# Minibinder against an Insolitispirillum peregrinum receiver domain protein

Target, a response regulator receiver domain-containing protein: MMTGKGEVRILVVDDDPNFRRLMRAILSAISTAEIAEAGDGHQALQVMRDFSPTLILVDWHMQPMGGAEFISHIRTHTDSPNPLVPIVVVTGHAESGLATQIRDVGADDFVVKPVSPRTVLGRILRVLQAPRLYVRSGDYMGPDRRRRTQENLPDDRRRPDGLSAKVDG

Starting binder, 67 residues: DLDYWYGVLEFLAFMKEKGNLSPEEKEFVREFLEDAEVVIQSDDPKLVELAKKYKKLAEEILRRQAQ

The two are predicted to dock like this:
Amino acid sequence: MMTGKGEVRILVVDDDPNFRRLMRAILSAISTAEIAEAGDGHQALQVMRDFSPTLILVDWHMQPMGGAEFISHIRTHTDSPNPLVPIVVVTGHAESGLATQIRDVGADDFVVKPVSPRTVLGRILRVLQAPRLYVRSGDYMGPDRRRRTQENLPDDRRRPDGLSAKVDG
Amino acid sequence: DLDYWYGVLEFLAFMKEKGNLSPEEKEFVREFLEDAEVVIQSDDPKLVELAKKYKKLAEEILRRQAQ
């Protein structure tokens, strides 16, 4: 049994303090979660060093460092505090190609504004329960750039070492 | 920002469906009610309409919590 806060540590990154408060309200349903906030990508990188988030919710459009640049920094720079941290993007923009763009920079999933507790909490649960069996690699896409693990199939079999390239890319 | 206010509406609807609220959840509902009361006095008719919906919903939630 978990005995205190801090098991789930969520960093909310959004330059609108009203949205951050709304997100705190939604996330209060997760009683064991500790929550930190940042107003832009630069501040978020600083907060990550002390807070060590287990998941990041980040707005796509913010200034001065936006979501895409922030995620790219986390995933690719040598001084990244945690290059594999789960990241869910929150965005009000739903044009064609956005989902691909969000995935290509290294986000795990996204939620489109207006948000709701059902959509936000559902995405968080899904991302936190996904196994991290692969590292992103140069052999085209380690953990499947779009996907979930196959180990949730009714046959509870470990995957053979044959990563026989079930990606489509 | 209409995305924010629609998000607040979704949160309040979720709180109503949930029924029993924690003290923290009640405080968020009170805070959103106070914000709605300010926005009702604004010049933006879309925001005023939304804020009236939020006010009504938040008051219903809090009334039921008072037992």

The target site combines a helical stretch (Asn18 to Ala29), a loop (Lys113 to Ser116) and the helix beginning at Pro117. Binder helix 1 runs along the loop and target Phe19, Leu22 and Ile26, while helix 2 faces target Arg21, Ala25 and Ser28.

All structures and outcomes here come from computation, not experiment. Each variant is built on and compared with the template, the best design so far.

## p.Gly7Val and p.Glu10Leu

Together, these replacements are predicted to diminish binding sharply. In helix 1, Gly7 grazes target Leu22, Pro114 and Val115, and Glu10 rests on target Ser116. The variant cannot be placed reliably, so its contacts are unknown. Branched valine may crowd the space glycine occupies, though leucine could also contribute.

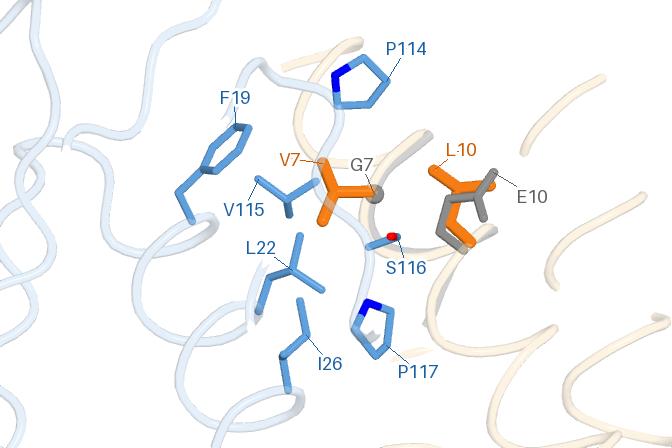
p.Gly7Val and p.Glu10Leu overlaid on the template's pose near target Leu22, Pro114 and Ser116, with old side chains gray, new ones orange and target residues blue. These views use one predicted model apiece and draw its polar contacts as dashes; the description keeps to bonds found in a majority of the models.

## p.Tyr6Phe and p.Val8Tyr

The predicted effect is strongly negative. Binder Tyr6 lies against target Pro114, and Val8 just reaches target Leu22. No dependable binding arrangement emerges for the variant. Fitting a large ring at position 8 seems more disruptive than losing a hydroxyl at 6, but the two are not separated.

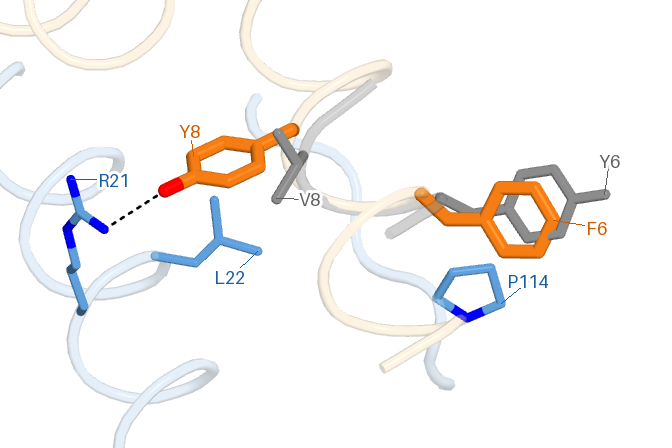
p.Tyr6Phe and p.Val8Tyr with target Arg21, Leu22 and Pro114.

## p.Val38Arg

This replacement is predicted to boost binding, and the variant becomes the template. Neither valine nor arginine at this helix 2 position keeps contact with the target, so contacts leave the gain unexplained. Arginine may simply suit the binder's own helix better.

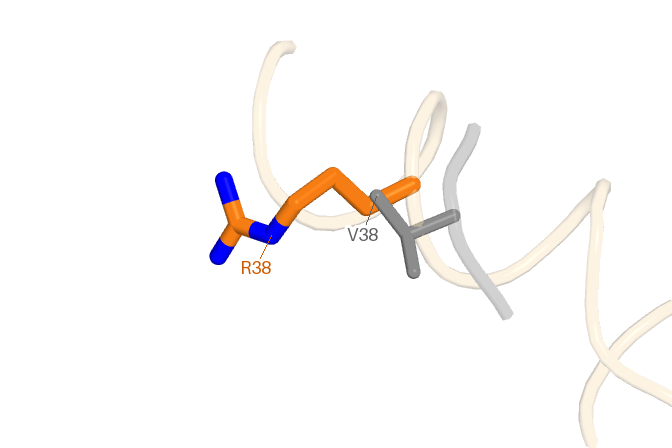
p.Val38Arg, with no target residue close enough to show.

## p.Ser22Thr and p.Glu49Lys

Predicted binding is essentially unchanged, and the template stays. Binder positions 22, in a loop, and 49, in helix 3, make no lasting target contact before or after. Binder Phe28 loses touch with target Ser28 at no apparent cost.

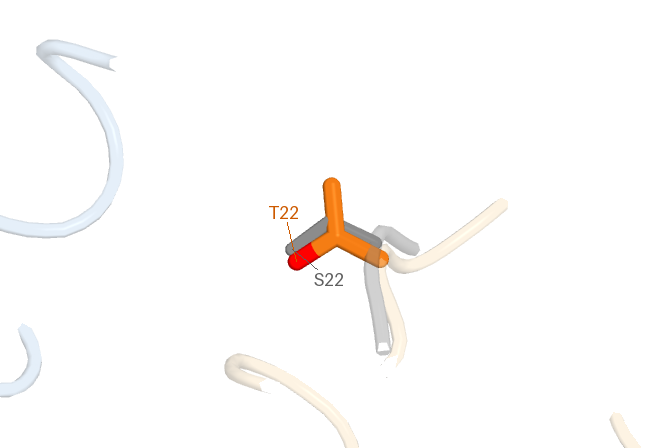
p.Ser22Thr, with no target residue nearby.

## p.Asp3Glu

The predicted effect is neutral, so Asp3 is kept. Near the start of helix 1, aspartate touches target Phe19 and Lys113. The longer glutamate keeps both the charge and the Lys113 contact, but trades Phe19 for target Gly92. Binder Phe28 again leaves target Ser28.

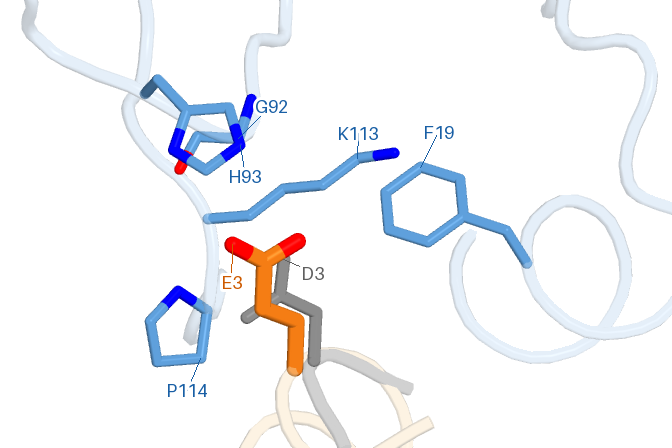
p.Asp3Glu with target Phe19, Gly92 and Lys113.

## p.Gly7Ser, p.Ser22Thr and p.Glu25Gln

The predicted effect is positive, and all three replacements enter the template. Where glycine only brushes the target loop, Ser7 sits against Pro114 and hydrogen-bonds to the Val115 backbone. Binder Thr22 gains a hydrogen bond to target Ser28. In helix 2, Glu25 skims target Ser28 and Ala29, whereas Gln25 hydrogen-bonds to the backbone of target Ala25.

Binder Phe11 and Phe28 pick up target Leu22, while Tyr4 loses its hold on target Arg21 and Leu22, and binder Glu17 loses its salt bridge to target Arg118. The new hydrogen bonds plausibly help, but no replacement can be credited alone.

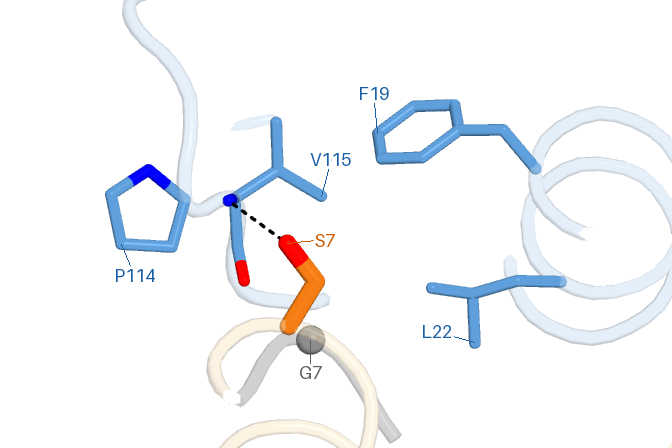
p.Gly7Ser with target Leu22, Pro114 and Val115.

## p.Asp35Leu

Predicted binding holds level, and the template is retained. Asp35 in helix 2 forms a salt bridge with target Arg21, while leucine makes no stable target contact. That bridge appears dispensable, perhaps because binder Glu31 can also pair with this arginine.

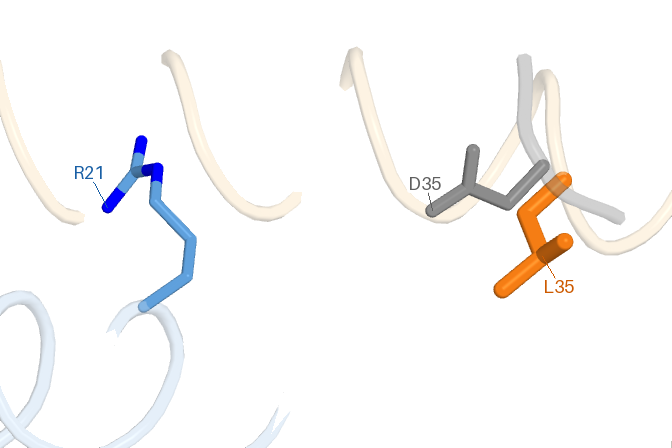
p.Asp35Leu with target Arg21.

## p.Asp35Asn

This replacement has no appreciable predicted effect and is not adopted. Asparagine has aspartate's shape without its charge, and the bridge to target Arg21 disappears. Binder Glu24 now pairs with Arg21, which may compensate.

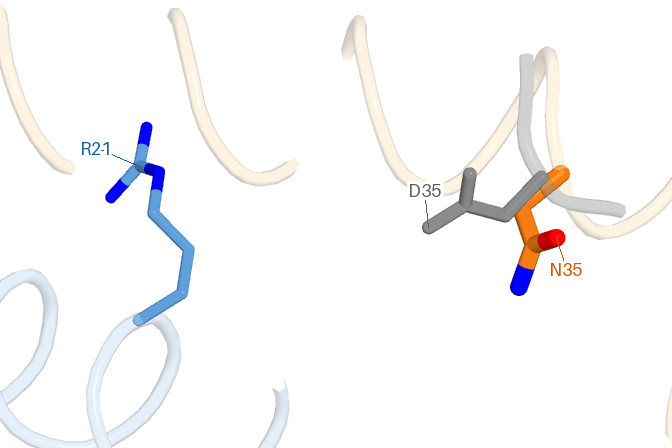
p.Asp35Asn with target Arg21.

## p.Tyr4Arg and p.Glu24Gln

The pair is predicted to diminish binding and is dropped. In helix 1, Arg4 keeps tyrosine's contacts with target Asn18 and Phe19 and adds a salt bridge to target Asp16. In helix 2, Gln24 meets target Ser28 more lightly than glutamate does. Some packing is gained, including binder Phe14 on target Leu121, but binder Thr22 and Gln25 lose their hydrogen bonds. Those losses, or removing the aromatic ring, may outweigh the new bridge.

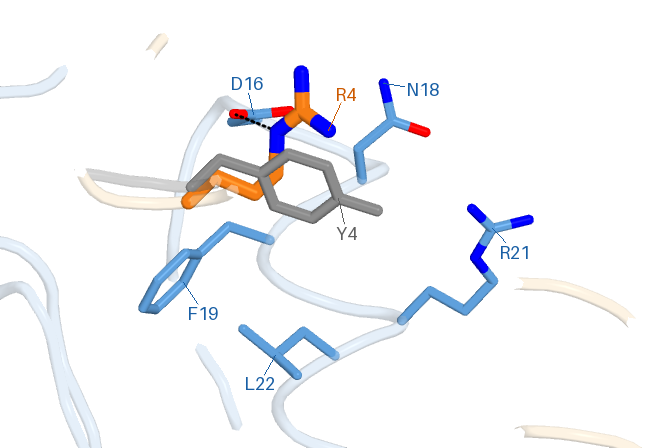
p.Tyr4Arg with target Asp16, Asn18 and Phe19.

## p.Glu10Ser

The predicted effect is negligible, so Glu10 remains. Glutamate lies against target Val115 and Ser116, and the shorter serine reaches only Ser116. Neither length nor negative charge seems necessary here.

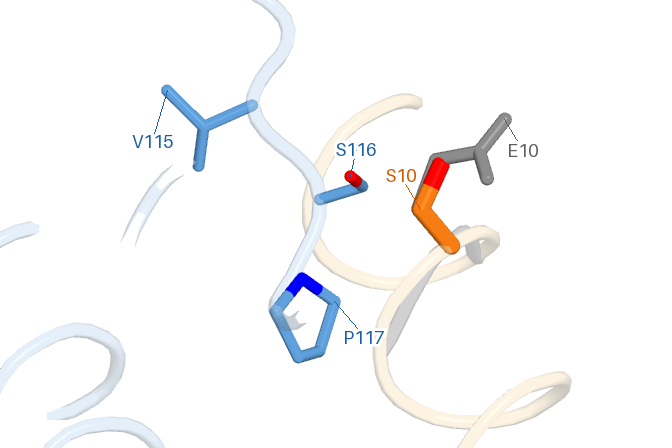
p.Glu10Ser with target Val115, Ser116 and Pro117.

## p.Leu12Ala and p.Gln65Ala

These replacements are predicted to boost binding, giving a new template. Neither position, in helices 1 and 3 respectively, consistently touches the target before or after. Elsewhere, binder Tyr4 and Val8 settle onto target Leu22, Ser7 shifts its packing from target Pro114 to Val115, and Thr22 leaves target Ser28. The benefit is presumably indirect, perhaps from alanine's preference for helices or a reseating of helix 1.

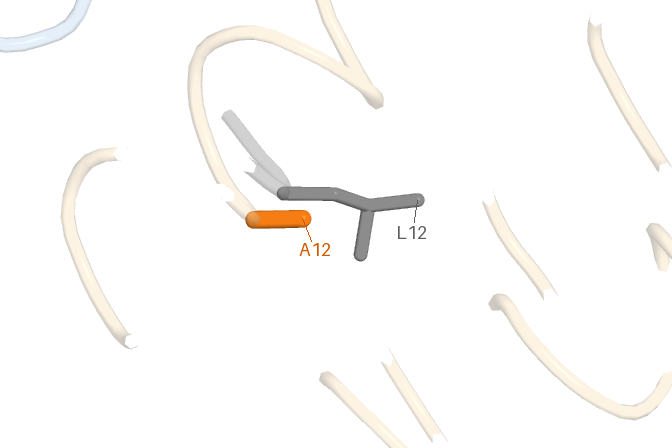
p.Leu12Ala, with no target residue in range.

## p.Tyr6Trp

Predicted binding barely moves, and Tyr6 stays. Both side chains rest on target Pro114. Aromatic faces pair well with proline rings, and tyrosine seems large enough for the job.

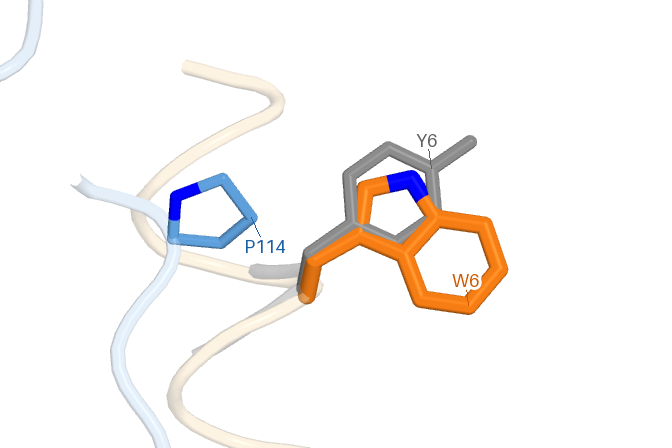
p.Tyr6Trp with target Pro114.

## p.Glu17Gln

The predicted effect is neutral, leaving the template as it is. In this template, Glu17 of helix 1 again forms a salt bridge with target Arg118, which uncharged glutamine only grazes. The bridge may contribute little because water competes for charges at an interface's edge.

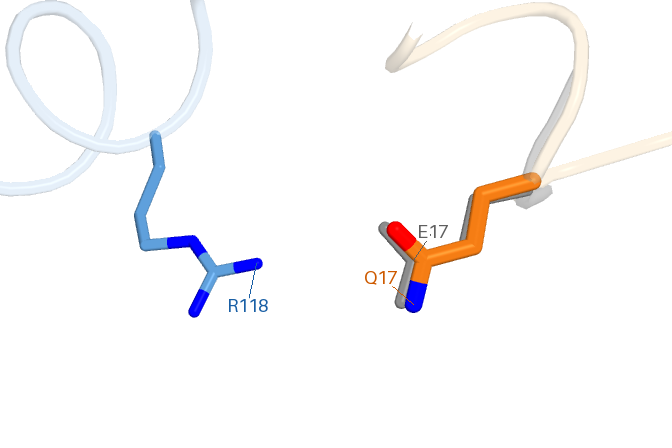
p.Glu17Gln with target Arg118.

## p.Asp3Ser, p.Glu10Lys and p.Glu17Asp

No real change in binding is predicted, and none of these is carried forward. Binder Ser3 loosens aspartate's contact with target Lys113, Lys10 rests on target Ser116 as glutamate does, and the shorter Asp17 no longer holds target Arg118. Binder Glu31 also loses its bridge to target Arg21. These charge pairings therefore seem secondary.

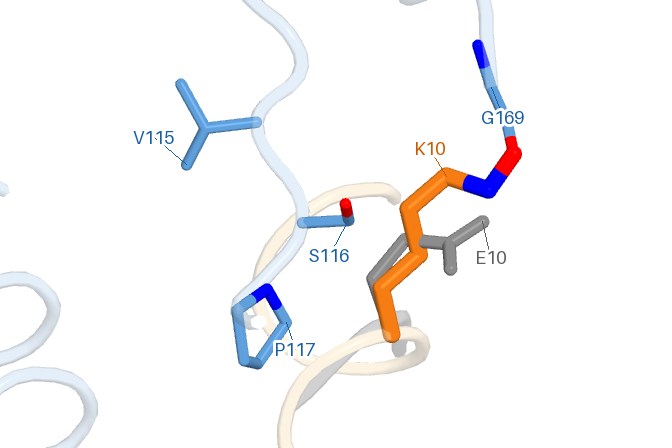
p.Glu10Lys with target Val115, Ser116 and Gly169.

## p.Ser7Asp and p.Gln25Asn

This variant is predicted to diminish binding greatly and is set aside. Binder Asp7 keeps serine's hydrogen bond to the target Val115 backbone but presses against target Leu22 and Pro114. Binder Asn25 hydrogen-bonds to target Ser28, as Gln25 does in this template, and also to its backbone.

Binder Lys18, Glu24 and Phe28 gain contacts around target Ser28 and Ala29, but Asp3, Tyr4 and Tyr6 come away from target Lys113, Phe19 and Pro114 respectively. A charge in this tight, largely nonpolar spot may dislodge helix 1, although Asn25 cannot be excluded as a cause.

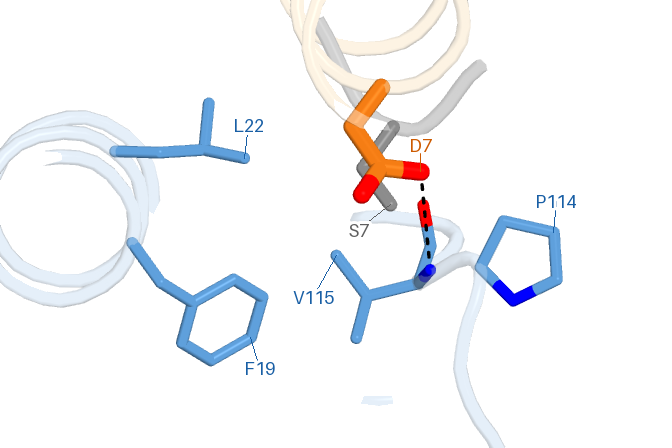
p.Ser7Asp with target Leu22, Pro114 and Val115.

## p.Ser7Tyr

The predicted effect is strongly negative, and Ser7 is kept. Tyrosine spreads across target Phe19, Leu22, Lys113 and Pro114 but forfeits the hydrogen bond to target Val115. Binder Asp3 loses target Lys113, and Tyr4 loses target Phe19 and Leu22. The ring appears to displace its neighbours, and this lone replacement gives the clearest evidence that position 7 has little room.

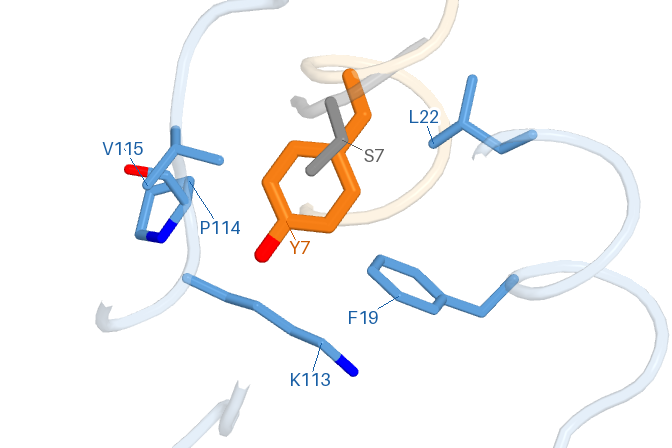
p.Ser7Tyr with target Phe19, Leu22, Lys113 and Pro114.

## Resulting design

The best design overall: DLDYWYSVLEFAAFMKEKGNLTPEQKEFVREFLEDAERVIQSDDPKLVELAKKYKKLAEEILRRAAQ

It carries p.Gly7Ser, p.Leu12Ala, p.Ser22Thr, p.Glu25Gln, p.Val38Arg and p.Gln65Ala. Its interface is modelled with confidence, and it is predicted to bind far better than the starting binder.

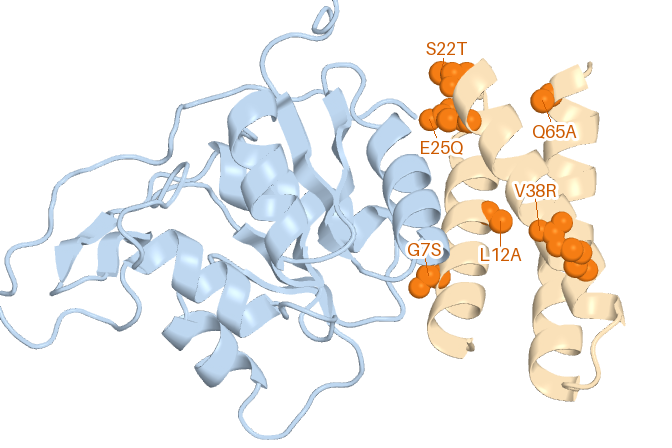
The final complex, with the target pale blue, the binder pale orange and side chains that differ from the start as orange spheres.

## What the target wants

The predictions favor a nonpolar, mostly aromatic face around target Leu22, supplied by binder Tyr4, Val8, Phe11, Phe28 and Phe32. Binder Phe14 extends it to target Pro117 and Leu121, and tyrosine or tryptophan at 6 covers target Pro114. The phenylalanines are never replaced, so their importance is inferred from contacts.

Binder position 7 appears to need a small, uncharged residue, with serine able to bond to the target Val115 backbone. Gln25 adds a hydrogen bond to target Ser28. Binder positions 3, 10, 17 and 35 tolerate losing their negative charge. Away from the interface, the predictions favor Arg38 and the Ala12 and Ala65 pair.

They argue against tyrosine at 7 and, less certainly because other replacements accompany them, against valine or aspartate at 7, tyrosine at 8 and arginine at 4.